# Interface swaps in a minibinder against phosphinothricin acetyltransferase

The target was bacterial phosphinothricin acetyltransferase.

Target sequence: MPYAHRLATRDDLPAIVDIYNAAIPAKASTCDLEPVDVSAREAWFAESHPDRRPVWVGHEPGSPRTVTGYLSFDPFLNGRPGYDVTADLAIYLHPDHRGRGQGHHLLDEAIAHAPRLGVRTLAASIFAANEASIRLFRSHGFQQWGLLPGVADLEGVVHDLVFVGRSVGDAAP

Starting binder sequence: MEYLAGKIKTPSPAFKLAFRALYRLARNPDSPDAADDKAEIKRLMAEMSEVEREYFRRLARWNGIDLDD

All structures, and all effects on binding described here, were computed rather than measured.

## The binder's helices and the loop preceding them

The first mutant combined Y23K and L59S. Binder Y23 had rested against target I24, P25, L33, L154 and E155, and binder L59 against target N21 and A22. With these swaps, predicted binding appeared greatly diminished. No reliable bound arrangement emerged, perhaps because polar side chains replaced packing surface on two helices at once. The starting design remained the incumbent, the best so far.

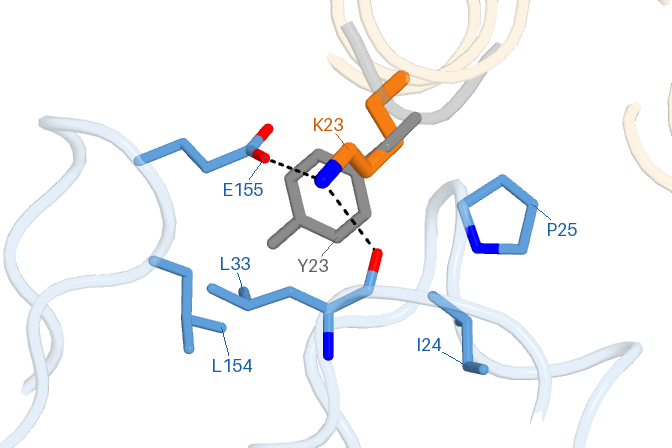
Y23K near target I24, P25 and L33, with the old side chain gray, the new one orange and target residues blue. Here and below, any dashes link polar atoms that lie close in one sampled model; the description keeps to bonds found in a majority of the models.

Next came P11Y and R27Q. In the binder's loop, P11 had touched target P35, while R27 in helix 1 had hydrogen-bonded to the backbone of target L154 and E155. The computed verdict was a large gain, and this mutant became the incumbent. Binder Y11 lay along target P35, V36 and D37, hydrogen-bonding to N21 and the V36 backbone. Binder Q27 bonded to the backbone of target P25 and A26, and binder Y23 to target H159. The tyrosine's reach and the glutamine's amide plausibly suited these target loops, though neither swap was isolated.

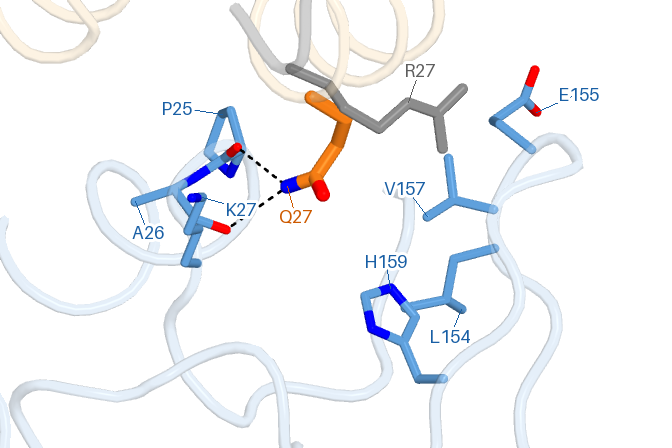
R27Q with target P25, A26, L154, E155 and V157.

L4V was paired with L59F. The backbone of binder L4 had bonded to target D18, and binder L59 had met target N21 and A22. The variant seemed, in the prediction, to bind much less strongly than the incumbent. Both positions kept their partners, but binder Y11 lost its hydrogen bonds, suggesting that added bulk or branching shifted the fit.

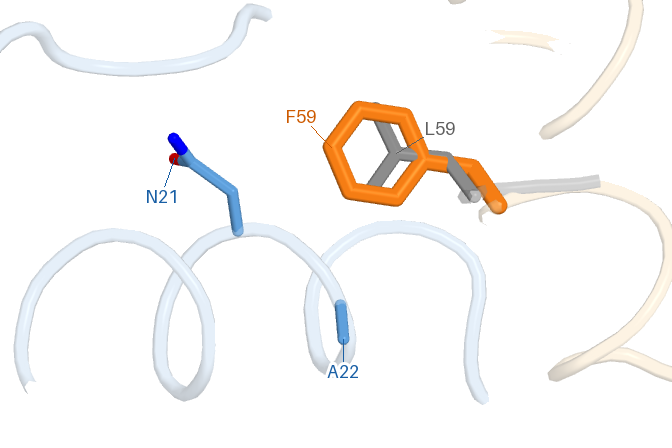
L59F beside target N21 and A22.

Y11R and Y23F replaced the binder tyrosines that bonded to target N21 and V36 and to target H159, respectively. As modelled, the pair likely disfavored complex formation by a wide margin. Binder R11 formed a salt bridge with target D37 and a bond to the P35 backbone, but the tyrosines' hydrogen bonds vanished, as did those from binder Q27 to target P25 and A26. The new charge pair apparently could not compensate.

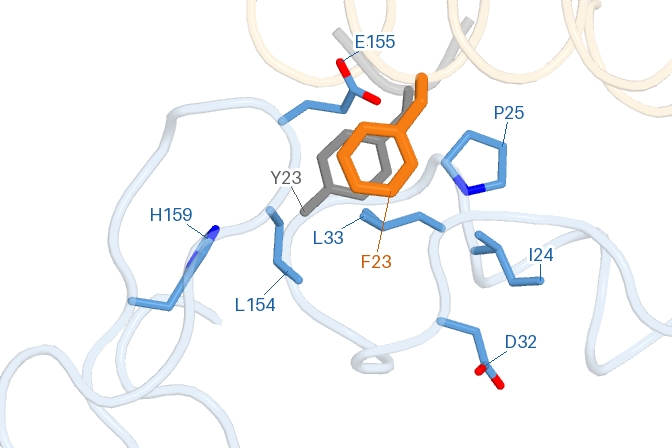
Y23F among target I24, P25, L33 and H159.

G6A accompanied F19Y. Binder G6 had only grazed target P14 and V38, whereas binder F19 had nestled among target I24, P25, L33, E34 and P35. In their presence, modelled binding appeared sharply reduced. Binder A6 touched target P14 and binder Y19 bonded to the target N21 backbone, but binder L4 lost its bond to target D18 and binder R20 its salt bridge to target E34. Accommodating the extra atoms may have displaced these contacts.

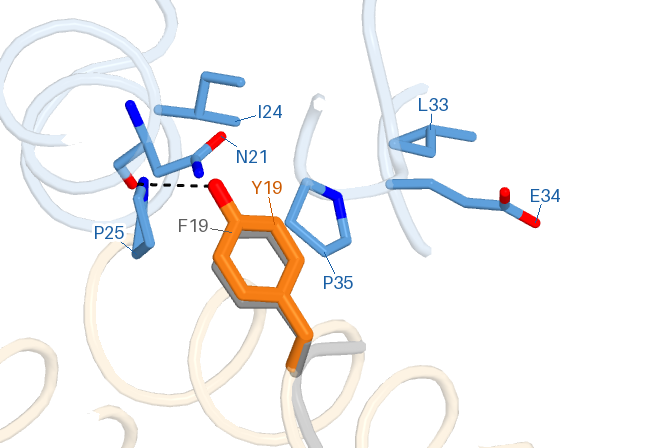
F19Y with target N21, I24, P25 and P35.

F19Q and L59F altered that same binder phenylalanine and the leucine facing target N21 and A22. The predicted verdict was a large loss. Binder Q19 retained only target P35, and although binder F59 reached target P25, binder N63 lost its bond to the target A22 backbone. Glutamine probably covered the largely nonpolar patch poorly, but L59F may have shared the blame.

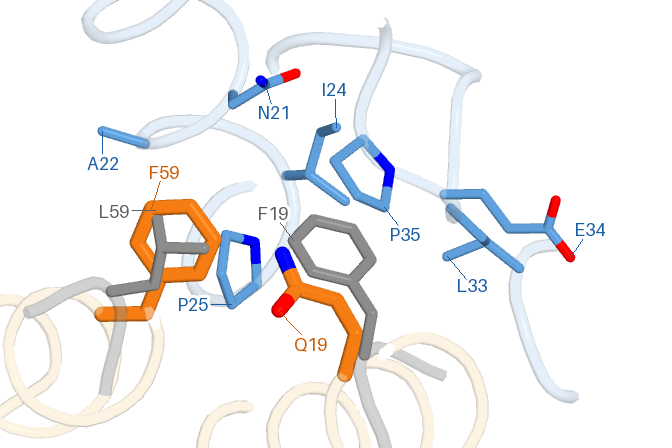
F19Q and L59F with target N21, A22, P25 and P35.

## The binder's N-terminus and the helix facing target P25

M1Q and Y3P changed the binder's tip. M1 had contacted target T66 and H94, while Y3 had touched target P14, A15 and D18 and bonded to the V67 backbone. This variant was predicted to bind more strongly than the incumbent, and replaced it. Binder Q1 made no lasting contact, binder P3 kept target P14 and A15, and binder Q27 gained target K27. Binder Y23 lost its bond to target H159. The contacts did not explain the gain, although proline may have stiffened the loop.

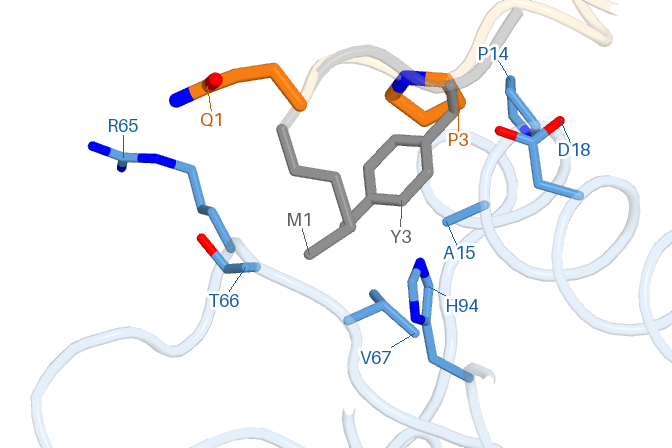
Y3P and M1Q near target P14, A15, D18 and T66.

R20W came with L22Q. Binder R20 had touched target L33 and formed a salt bridge with E155, and binder L22 had leaned on target P25. These swaps were expected to strongly disfavor complex formation. The binder could not be placed with confidence, possibly because a charge pair and a nonpolar contact were removed together.

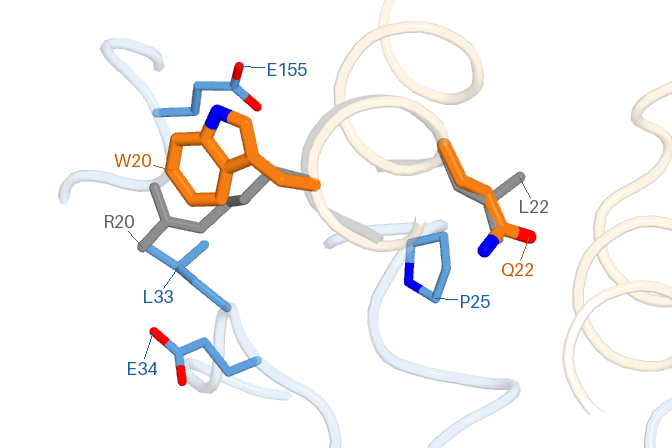
R20W and L22Q with target P25, L33 and E155.

F15Y, Y23F and A26S all lay in helix 1. Binder F15 had touched target P35, binder Y23 target I24, P25, L33 and E155, and binder A26 target P25. With all three present, computed binding appeared much weaker. Those contacts survived, leaving the loss unexplained, though burying new hydroxyls against prolines might have been costly.

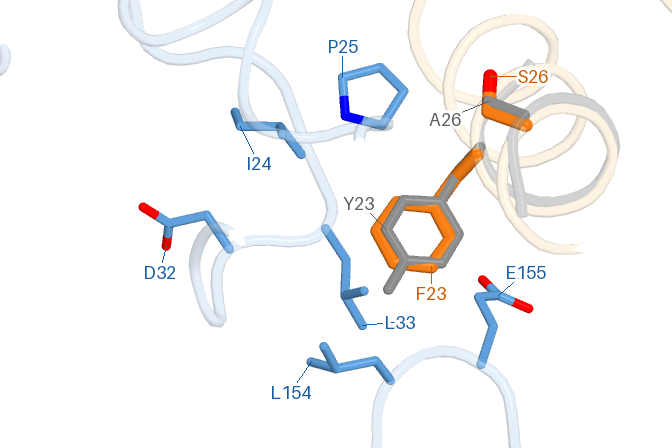
Y23F and A26S near target I24, P25 and L33.

Y23S was combined with E50D and F56M. Binder Y23 had spanned target I24, P25, L33 and E155, while binder E50 and F56, in helix 3, had no stable target partner. The modelled verdict was a gain, making this the incumbent. Binder S23 touched target P25 and hydrogen-bonded to its backbone, and binder D50 and M56 stayed off the interface. A small hydroxyl side chain may have suited that backbone, but effects of the other swaps within the binder could not be excluded.

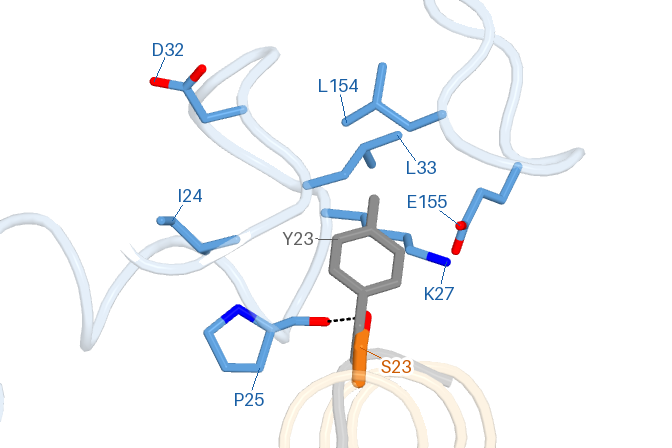
Y23S with target I24, P25, K27 and L33.

## Around the target helix bearing D18, N21 and I24

F19M was joined by Y55S. Binder F19 had covered target I24, P25, E34 and P35, and binder Y55 had hydrogen-bonded to target D18 and N21. By computation, the variant seemed to bind far less strongly than the incumbent. Binder M19 lost target P25, and binder S55 held no steady contact, probably because serine was too short to reach the helix.

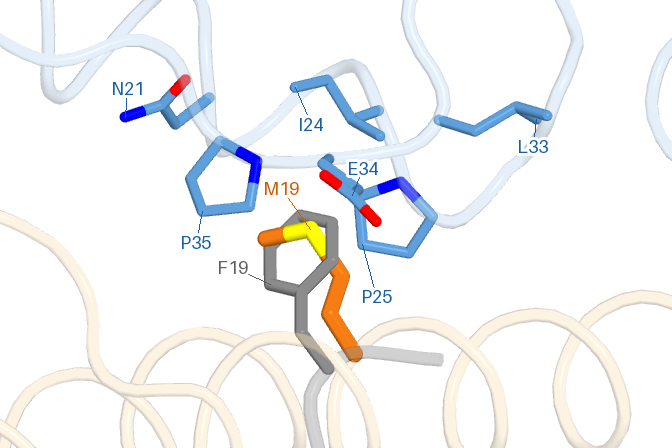
F19M among target I24, P25, E34 and P35.

P3L and N63D followed. Binder P3 had sat against target P14 and A15, while binder N63 had bonded to the target A22 backbone and touched P25. The prediction was that this pair heavily disfavored complex formation. Binder L3 kept only target A15, and binder D63 scarcely reached the target. Charged aspartate cannot donate a hydrogen bond to a backbone carbonyl, which may have contributed.

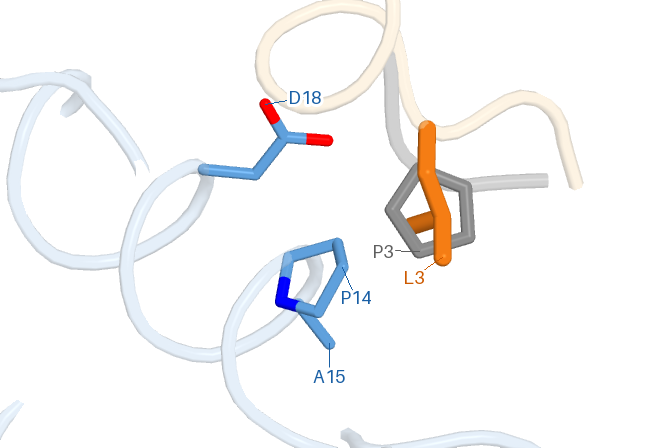
P3L beside target P14, A15 and D18.

P3I and N63I changed the same binder residues, facing target P14 and A15 and target A22 and P25. In their presence, predicted binding appeared greatly diminished. Binder I3 met target P14 and D18, and binder I63 kept only target P25. The backbones of binder L4 and A5 let go of target D18, so lost hydrogen bonds plausibly outweighed any new packing.

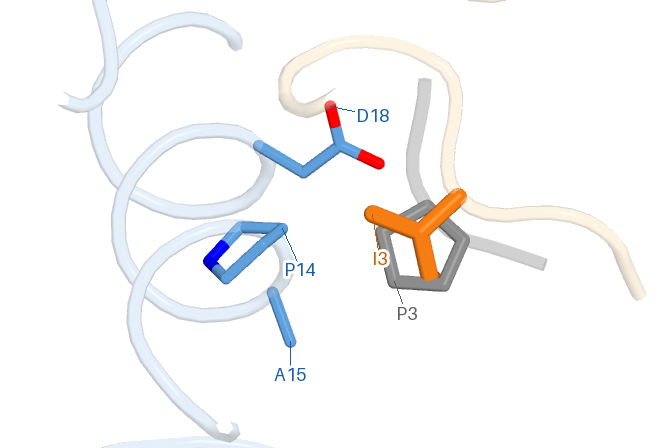
P3I beside target P14, A15 and D18.

A5G, Y55P and N63V were made together. Binder A5 had touched target V17 and bonded through its backbone to D18, binder Y55 had bonded to target D18 and N21, and binder N63 to target A22. The computed verdict was a large loss. No dependable complex was obtained. The swaps removed hydrogen-bonding side chains, and proline may also have disrupted helix 3.

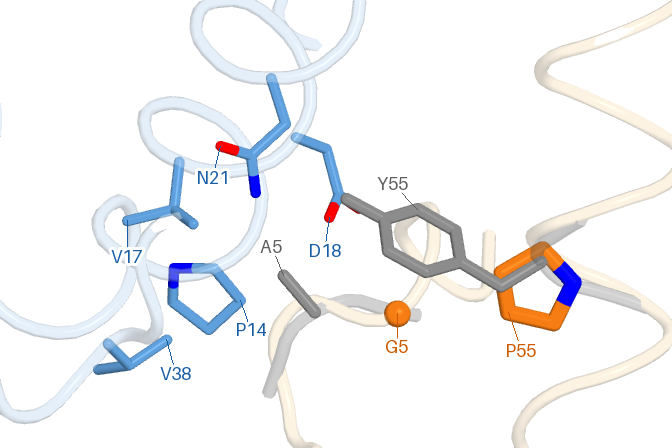
A5G and Y55P with target V17, D18 and N21.

P3F and F19L replaced the binder proline on target P14 and A15 and the phenylalanine on target I24, P25, E34 and P35. The variant was expected to bind much less strongly than the incumbent. Binder F3 added target D18, while binder L19 lost target I24. A looser loop or thinner coverage of the nonpolar patch could have been responsible.

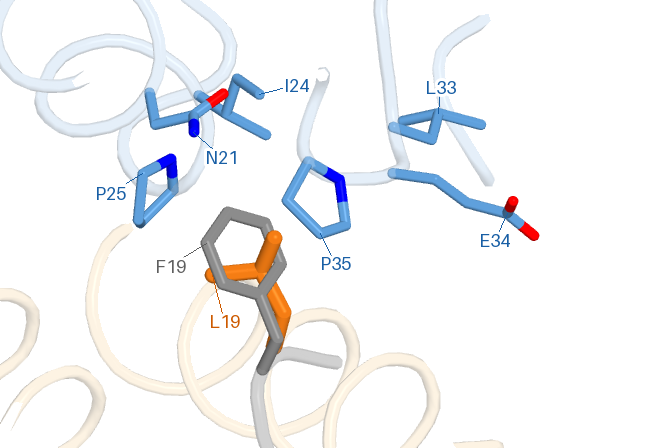
F19L among target I24, P25, E34 and P35.

## The whole interface

The best design carried M1Q, Y3P, P11Y, Y23S, R27Q, E50D and F56M. It was predicted to bind far better than the start, with a confidently modelled interface.

Final binder sequence: QEPLAGKIKTYSPAFKLAFRALSRLAQNPDSPDAADDKAEIKRLMAEMSDVEREYMRRLARWNGIDLDD

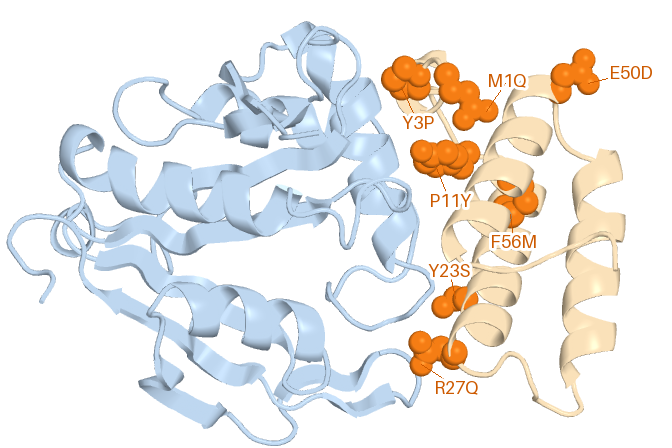
The final complex, with the target pale blue, the binder pale orange and side chains that differ from the start as orange spheres.

Because swaps always came in groups, preferences at single positions remained inferences. The predictions favored a binder with phenylalanine at 19 over target I24, P25 and P35, flanked by nonpolar residues at 15, 22 and 26. They favored tyrosines at binder 11 and 55 bonding to target N21, with the latter and the backbone of binder 4 and 5 holding target D18. Neutral polar side chains, binder S23, Q27 and N63, suited the backbone of target P25, A26 and A22. The favored binder also kept P3 in its loop, R20 paired with target E155, and W62 against target A22, H94 and P95.

The predictions disfavored mutants that replaced binder P3, Y11, F19, Y55 or N63, put phenylalanine at 23 or 59, or introduced polar side chains at 22, 26 or 59. Extra contacts alone did not ensure a predicted gain, particularly when existing hydrogen bonds were lost.